Client: How does a small helical binder grip a surface where exposed leucines and prolines lie among charged side chains and open backbone groups? My target is the VWFA domain of mouse von Willebrand factor A domain-containing protein 5B2.

Target sequence: ELLFLLDGSGAGHKDAIVLAVKSLPAQTLVNLAIFGTLVQPLFPESRPCSDDTVQLICESIETLQTVNGPPDMLAVLDWALGQPQHRAYPRQMFLITAASPTAATTHQALEFMRWHRGAARCFSFALAPACRQLLHDLSVLSRGQAYFLRPGERLQPKLVQALRKALEPALSDI

Starting minibinder: MSAVIRDFIRRFRRQARFLERRLEEVERTGSLQGVPYSPSELEVMRRQIRRYYRKVRALERELRRRAR

Backbone model:
């Protein structure tokens, strides 16, 4: 199960996300959520990556861009980690954000991730001026990986690298 | 402490009301912004709304306990 979690800055990388979704194996479960103060998932629950589902995602990315206030890291993590687990489909999160939350929110996000350790791997993509330490720590706690992007740097190569790691769960479990 | 609890209450209420508005649209039209939803997906939305309100009620009880 792959969850793409995008704030307003992450949603600006539409071409990279469209390409990533088009590259997914057909039996992969996929969902996407845009977050500001509200979390706006595309589907109520993850769907199999059929041709129809991929087309819906690609069309929706072009129109589903409502950024309502600052990105709420706690809200999106609560939504993503609060969904029912799919035993056959380990949860992978792709967090693509420029969020720089307060120290209190940072602490709460890390404690929340520690509480849910093992529930999902988090691959984080820190867009400037995101809090690099927070995104690094979220990825380390969940056995994922953090990627740091400079202004103007392309997301696609890093996203492809992370997808390869996420789609090899049997090899990574060894 | 109490300020953190009130922040979570506001966060969860806000999200629940947003989901209620989305559910109303899908119930009326069968789709949300051009994306059709199945009846099972509507039930998922209803469970999510109930989950947020349960969290709000639990936090409200905690807030009342600390006020005594």
């Amino acid at each position: 199960e792959l969850l793409f979690l995008l704030d307003g800055s992450g949603a600006g990388h539409k071409d990279a996300i469209v390409l990533a979704v088009k590259s997914l194996p057909a039996q992969t479960l996929v969902n996407l959520a845009i977050f500001g103060t509200l979390v706006q998932p595309l589907f109520p629950e993850s769907r199999p990556c059929s041709d129809d589902t991929v087309q819906l995602i690609c069309e929706s990315i072009e129109t589903l861009q409502t950024v309502n206030g600052p990105p709420d890291m706690l809200a999106v993590l609560d939504w993503a980690l609060g969904q029912p687990q799919h035993r056959a489909y380990p949860r992978q999160m792709f967090l693509i954000t420029a969020a720089s939350p307060t120290a209190a929110t940072t602490h709460q996000a890390l404690e929340f991730m520690r509480w849910h350790r093992g529930a999902a791997r988090c691959f984080s993509f820190a867009l400037a001026p995101a809090c690099r330490q927070l995104l690094h720590d979220l990825s380390v706690l969940s056995r994922g990986q953090a990627y740091f992007l400079r202004p103007g740097e392309r997301l696609q190569p890093k996203l492809v690298q992370a997808l390869r790691k996420a789609l090899e769960p049997a090899l990574s479990d060894i | 402490m109490s300020a953190v609890i009130r922040d979570f209450i506001r966060r969860f209420r806000r999200q629940a009301r947003f989901l209620e508005r989305r559910l109303e649209e899908v119930e009326r039209t069968g789709s949300l912004q051009g994306v059709p939803y199945s009846p099972s997906e509507l039930e998922v939305m209803r469970r999510q709304i109930r989950r947020y309100y349960r969290k709000v009620r639990a936090l409200e009880r905690e807030l009342r306990r600390r006020a005594r």

Consultant: It has to cover the greasy patches while giving polar groups partners to make up for the water they lose. Every structure and binding verdict here is predicted, and none is measured. Each mutant is compared with the template, the best design so far, initially your starting sequence.

Client: Take R22Y with S40T. Binder R22, in the first helix, hydrogen-bonds to the backbone of target P41, and S40, in the second, grazes target E45.

Consultant: The pair is computed to be unfavorable. Y22 and binder Q33 hydrogen-bond to target Q40, while T40 still only brushes E45. The new bonds may not repay the lost backbone bond.

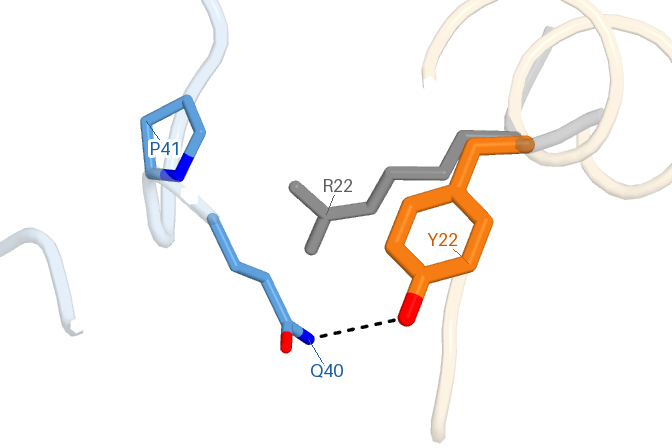
R22Y near target Q40 and P41, with the old side chain gray, the new one orange and target residues blue. The close-ups each come from a single predicted structure, whose polar contacts are dashed; the discussion ignores those that don't recur across predictions.

Client: What about F12L, R22S, P36R and E41R? Besides R22's bond, F12 rests against target D78, the backbone of loop residue P36 bonds to target R47, and E41 touches target P44 and forms a salt bridge with R47.

Consultant: This mutant comes out far behind in the prediction, with no reliable placement on the target. Putting arginines near R47 could cause repulsion, though no replacement is isolated.

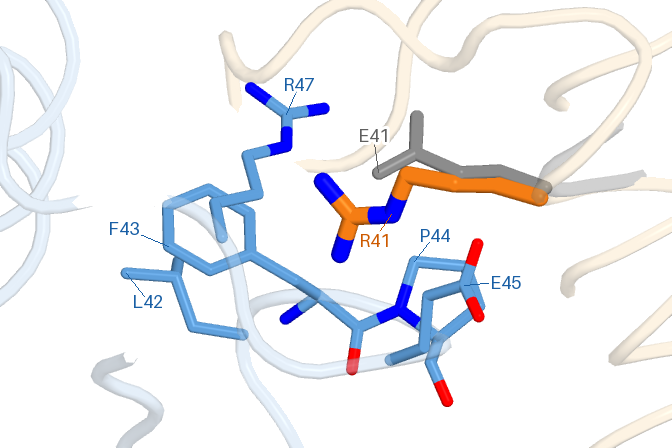
E41R overlaid on the template's pose, beside target P44, E45 and R47.

Client: And Y37S with E41F? Y37, in the loop, hydrogen-bonds to the backbone of target L42 and, like E41, lies against P44.

Consultant: I expect a much weaker binder. It sits differently, with F41 against target L38 and S37 lacking a lasting partner. Losing the backbone bond and the R47 salt bridge together probably unseats it.

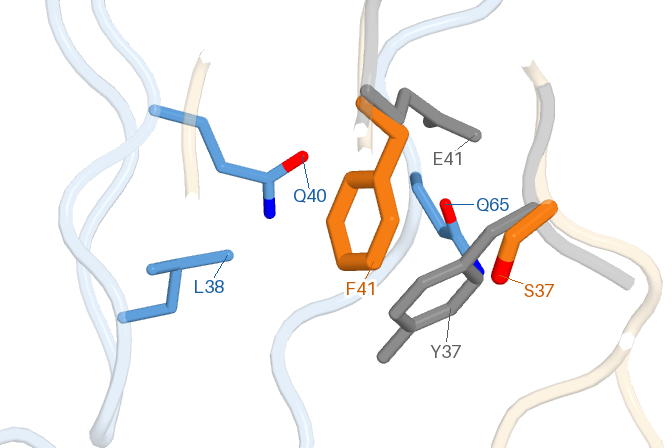
E41F and Y37S with target L38, Q40 and Q65, the old binder overlaid on the new pose.

Client: Next is F8L, R22W, S40R and R68Q. In the first helix F8 touches target L74 and R22 bonds to P41; S40 grazes E45, and terminal R68 has no steady partner.

Consultant: These come out ahead in the prediction, and all four enter the template. W22 covers target P41, L42 and P44, and R40 pairs with E45. L8 only skims L74 and Q108, Q68 stays free, and binder R11 trades some packing for a hydrogen bond to target Q108. Tryptophan's broad ring plausibly suits that nonpolar stretch, but the credit cannot be divided.

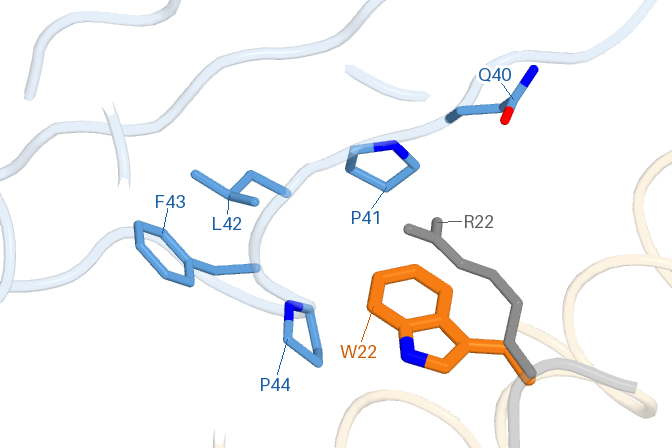
R22W beside target P41, L42 and P44.

Client: How about R51K and K55F? Both second-helix residues form salt bridges with target D78, and R51 also touches G82.

Consultant: The effect is computed to be strongly unfavorable. K51 just reaches G82, and F55 makes no steady contact. D78 loses both partners, which likely outweighs the contacts binder R11 and R14 gain at target D72.

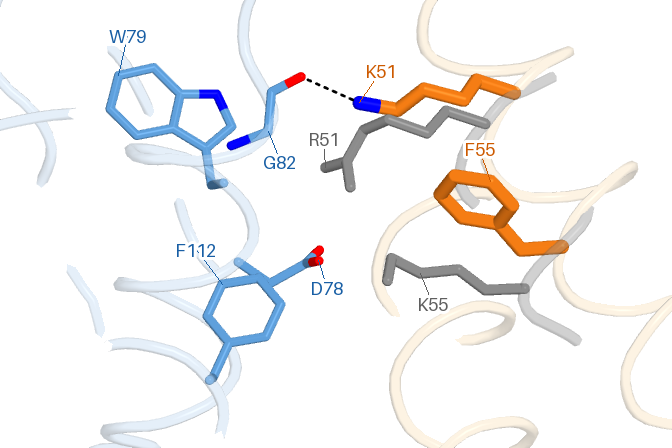
R51K and K55F near target D78, W79 and G82.

Client: Consider Y37F, R40S, V44H and M45F. Y37 bonds to the L42 backbone, R40 pairs with E45, and V44 and M45, in the second helix, flank target P44.

Consultant: That mutant is expected to bind much more weakly. H44 gains hydrogen bonds to target Q83 and the P44 backbone, and F45 still touches P44. However, F37 lacks the hydroxyl for L42, S40 has no salt bridge, and binder W22 leaves L42 and P44. Any of these losses could contribute.

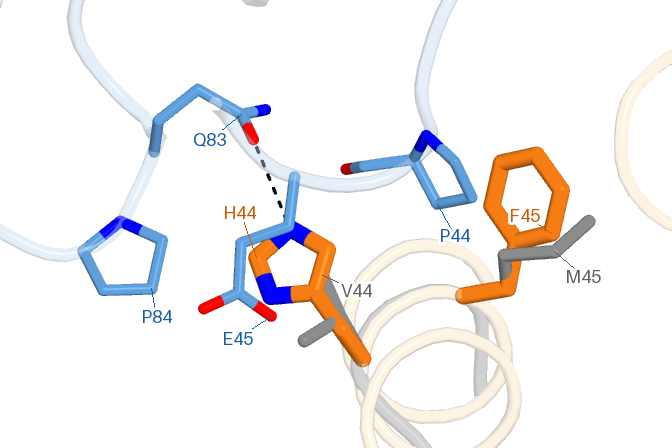
V44H and M45F with target P44, E45, Q83 and P84.

Client: What does Q33N do? That loop glutamine has no steady target contact in the template.

Consultant: The prediction is essentially level, so the template keeps Q33. N33 has no partner either, and shortening a free amide probably changes little.

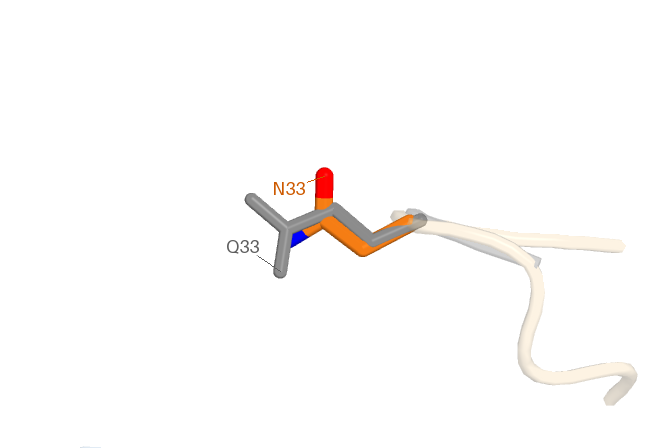
Q33N, with no target residue close enough to be drawn.

Client: Then F12G, F18W, V44R and K55A? F12 and K55 meet target D78, F18 in the first helix covers target L38 and Q40, and V44 touches P44 and E45.

Consultant: Together they are computed to be highly unfavorable, and no dependable complex emerges. Stripping side chains from around D78 is one possible cause; crowding by the larger newcomers is another.

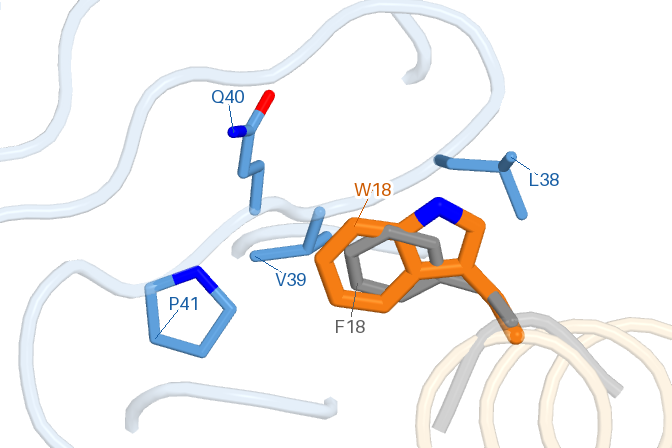
F18W beside target L38, V39, Q40 and P41.

Client: Suppose we combine E41D and M45F. Both old residues touch target P44, and E41 pairs with R47.

Consultant: The mutant falls far behind in the prediction. Yet D41 keeps the salt bridge and both new residues touch P44, so their contacts do not explain it. Binder W22 again leaves target L42 and P44, as in the earlier mutant containing M45F. That casts suspicion on the phenylalanine without clearing the shorter acid.

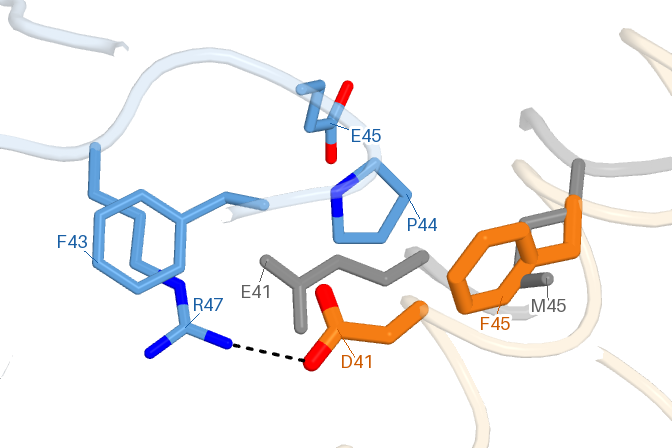
E41D and M45F near target P44, E45 and R47.

Client: And R40P alone, replacing the arginine that pairs with target E45?

Consultant: Predicted binding is about unchanged, and R40 stays. P40 makes no steady contact, so that salt bridge seems dispensable. Proline is often tolerated near the start of a helix, where this one sits.

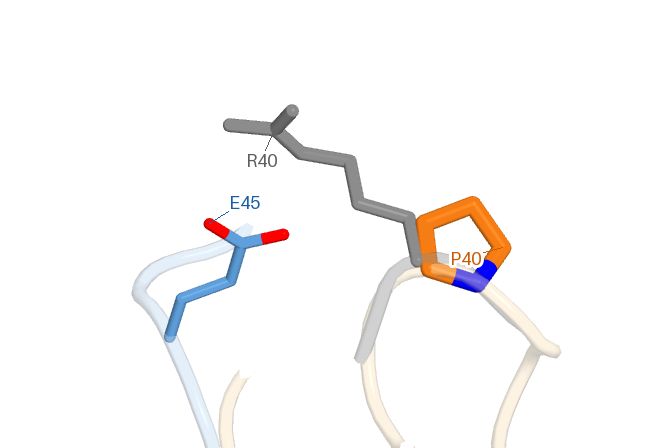
R40P beside target E45.

Client: What about F18G, at the ring that covers target L38 and Q40?

Consultant: This is expected to be a stronger binder, and it becomes the template. G18 hardly reaches L38, but binder Q15 now lies against L38 and hydrogen-bonds to the backbone of target T37, while R11 bonds to target T105. Although W22 gives up P41 and L42, removing the ring may let the helix settle more comfortably.

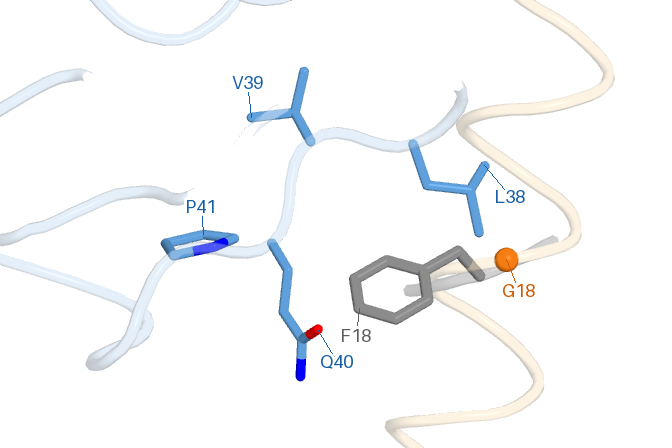
F18G near target L38, V39, Q40 and P41.

Client: Now R14I, P36R, R40L and E41N. R14, in the first helix, lies along target T37 and L38; P36 and E41 engage R47, and R40 pairs with E45.

Consultant: A far weaker binder is expected, with no trustworthy pose. Since R40 could be replaced on its own, I suspect the others, particularly losing an acid and adding a positive charge near R47.

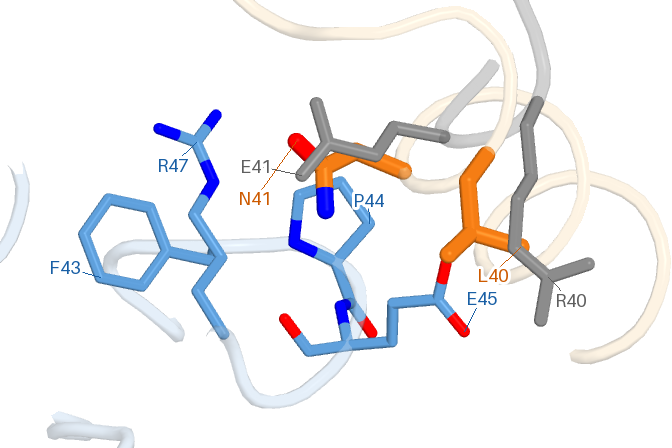
E41N and R40L overlaid on the template's pose, near target P44, E45 and R47.

Client: How do L8N and L19V fare? In the first helix, L8 touches target Q108 and L19 has no steady target contact.

Consultant: They are computed to be favorable, and both carry forward. N8 hydrogen-bonds to Q108, while V19 stays out of contact. Binder R11 releases target T105 and settles against D72 and A75. An amide plausibly suits glutamine better than leucine does, although V19 could help indirectly.

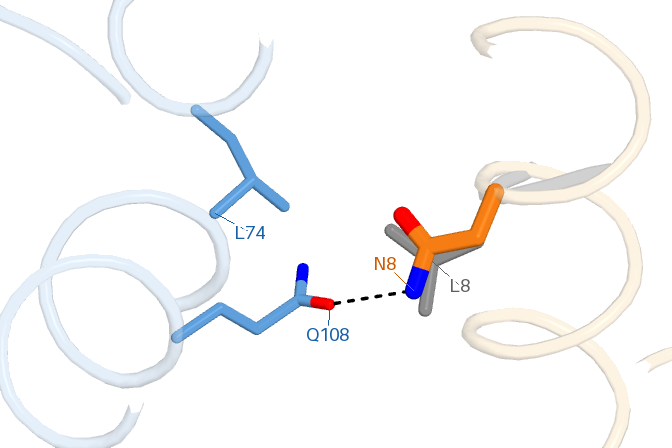
L8N beside target L74 and Q108.

Client: Take R11Y with Y37P. R11 lies across target D72, L74 and A75, forming a salt bridge with D72, and Y37 holds the L42 backbone and P44.

Consultant: The prediction puts this far behind and finds no convincing bound arrangement. Tyrosine cannot supply R11's charge, nor proline Y37's hydroxyl, so separate anchors may fail together.

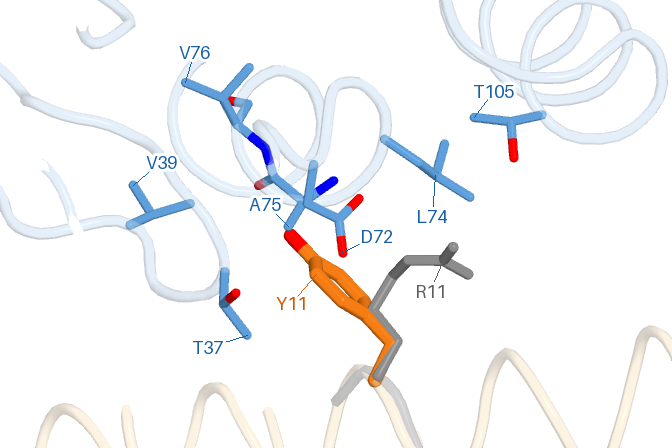
R11Y overlaid on the template's pose, near target D72, L74 and A75.

Client: And R11F by itself, at that same contact with D72, L74 and A75?

Consultant: It is expected to be a weaker binder. F11 keeps only A75, and binder Q15 loses its bond to the target T37 backbone. A ring apparently cannot substitute for arginine's long stem and charged tip.

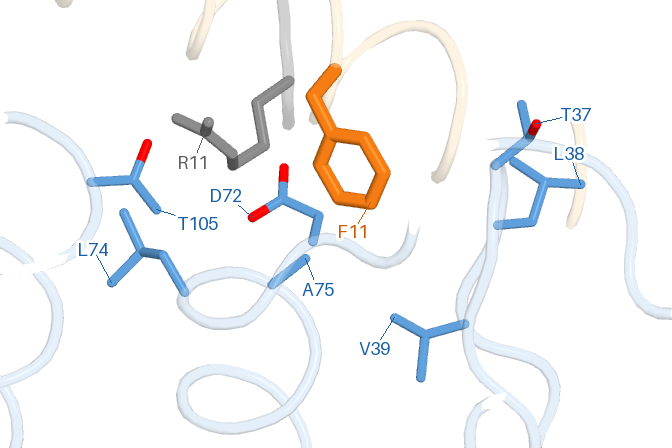
R11F among target D72, L74 and A75.

Client: What of R11N with E41R? The old residues pair with target D72 and R47, respectively.

Consultant: This is computed to be very unfavorable, leaving no credible pose. Asparagine is short and neutral, and R41 would face a like charge, so both salt bridges are presumably lost.

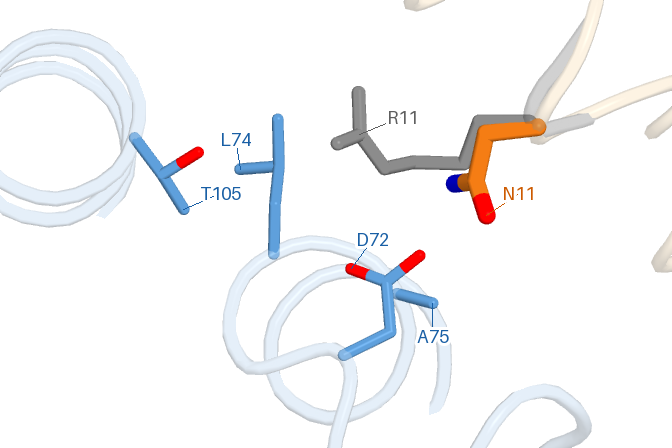
R11N overlaid on the template's pose, near target D72, L74, A75 and T105.

Client: Which design is best overall?

Consultant: The template carrying F8N, F18G, L19V, R22W, S40R and R68Q. It comes out far ahead of the start in the prediction, with a confidently modelled interface.

Final sequence: MSAVIRDNIRRFRRQARGVERWLEEVERTGSLQGVPYSPRELEVMRRQIRRYYRKVRALERELRRRAQ

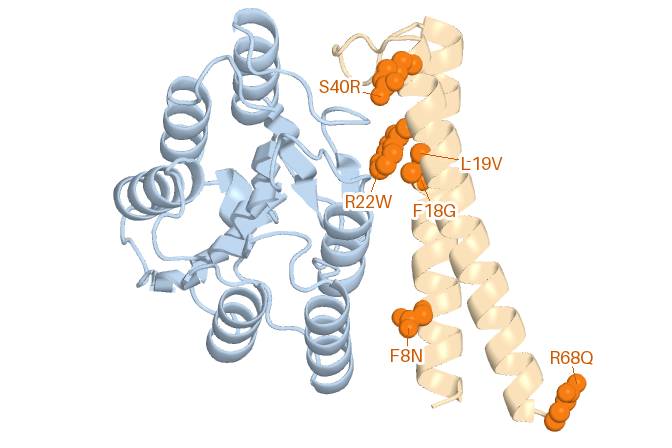
The final complex, with the target pale blue, the binder pale orange and side chains differing from the start as orange spheres.

Client: So what does this target want from a binder?

Consultant: The predictions favor matched charges: binder R11 and R14 at target D72, R51 and K55 at D78, and E41 at R47. Only R11 is tested alone among these. They also favor hydrogen bonds to the target's backbone, from Q15 to T37 and V39 and from Y37 to L42, with the P36 backbone holding R47.

Around those anchors, the preferred design has an amide at 8 for target Q108, F12 against D78, glycine at 18, tryptophan at 22 over L38 to Q40, V35 against F43 and L56, and V44 and M45 around P44. Binder positions 33 and 40 tolerate the single replacements tried. The predictions argue against a ring at 11 or 18 and, from combined replacements only, against positive charges near R47, phenylalanine at 45, and giving up Y37's hydroxyl or the partners of D78.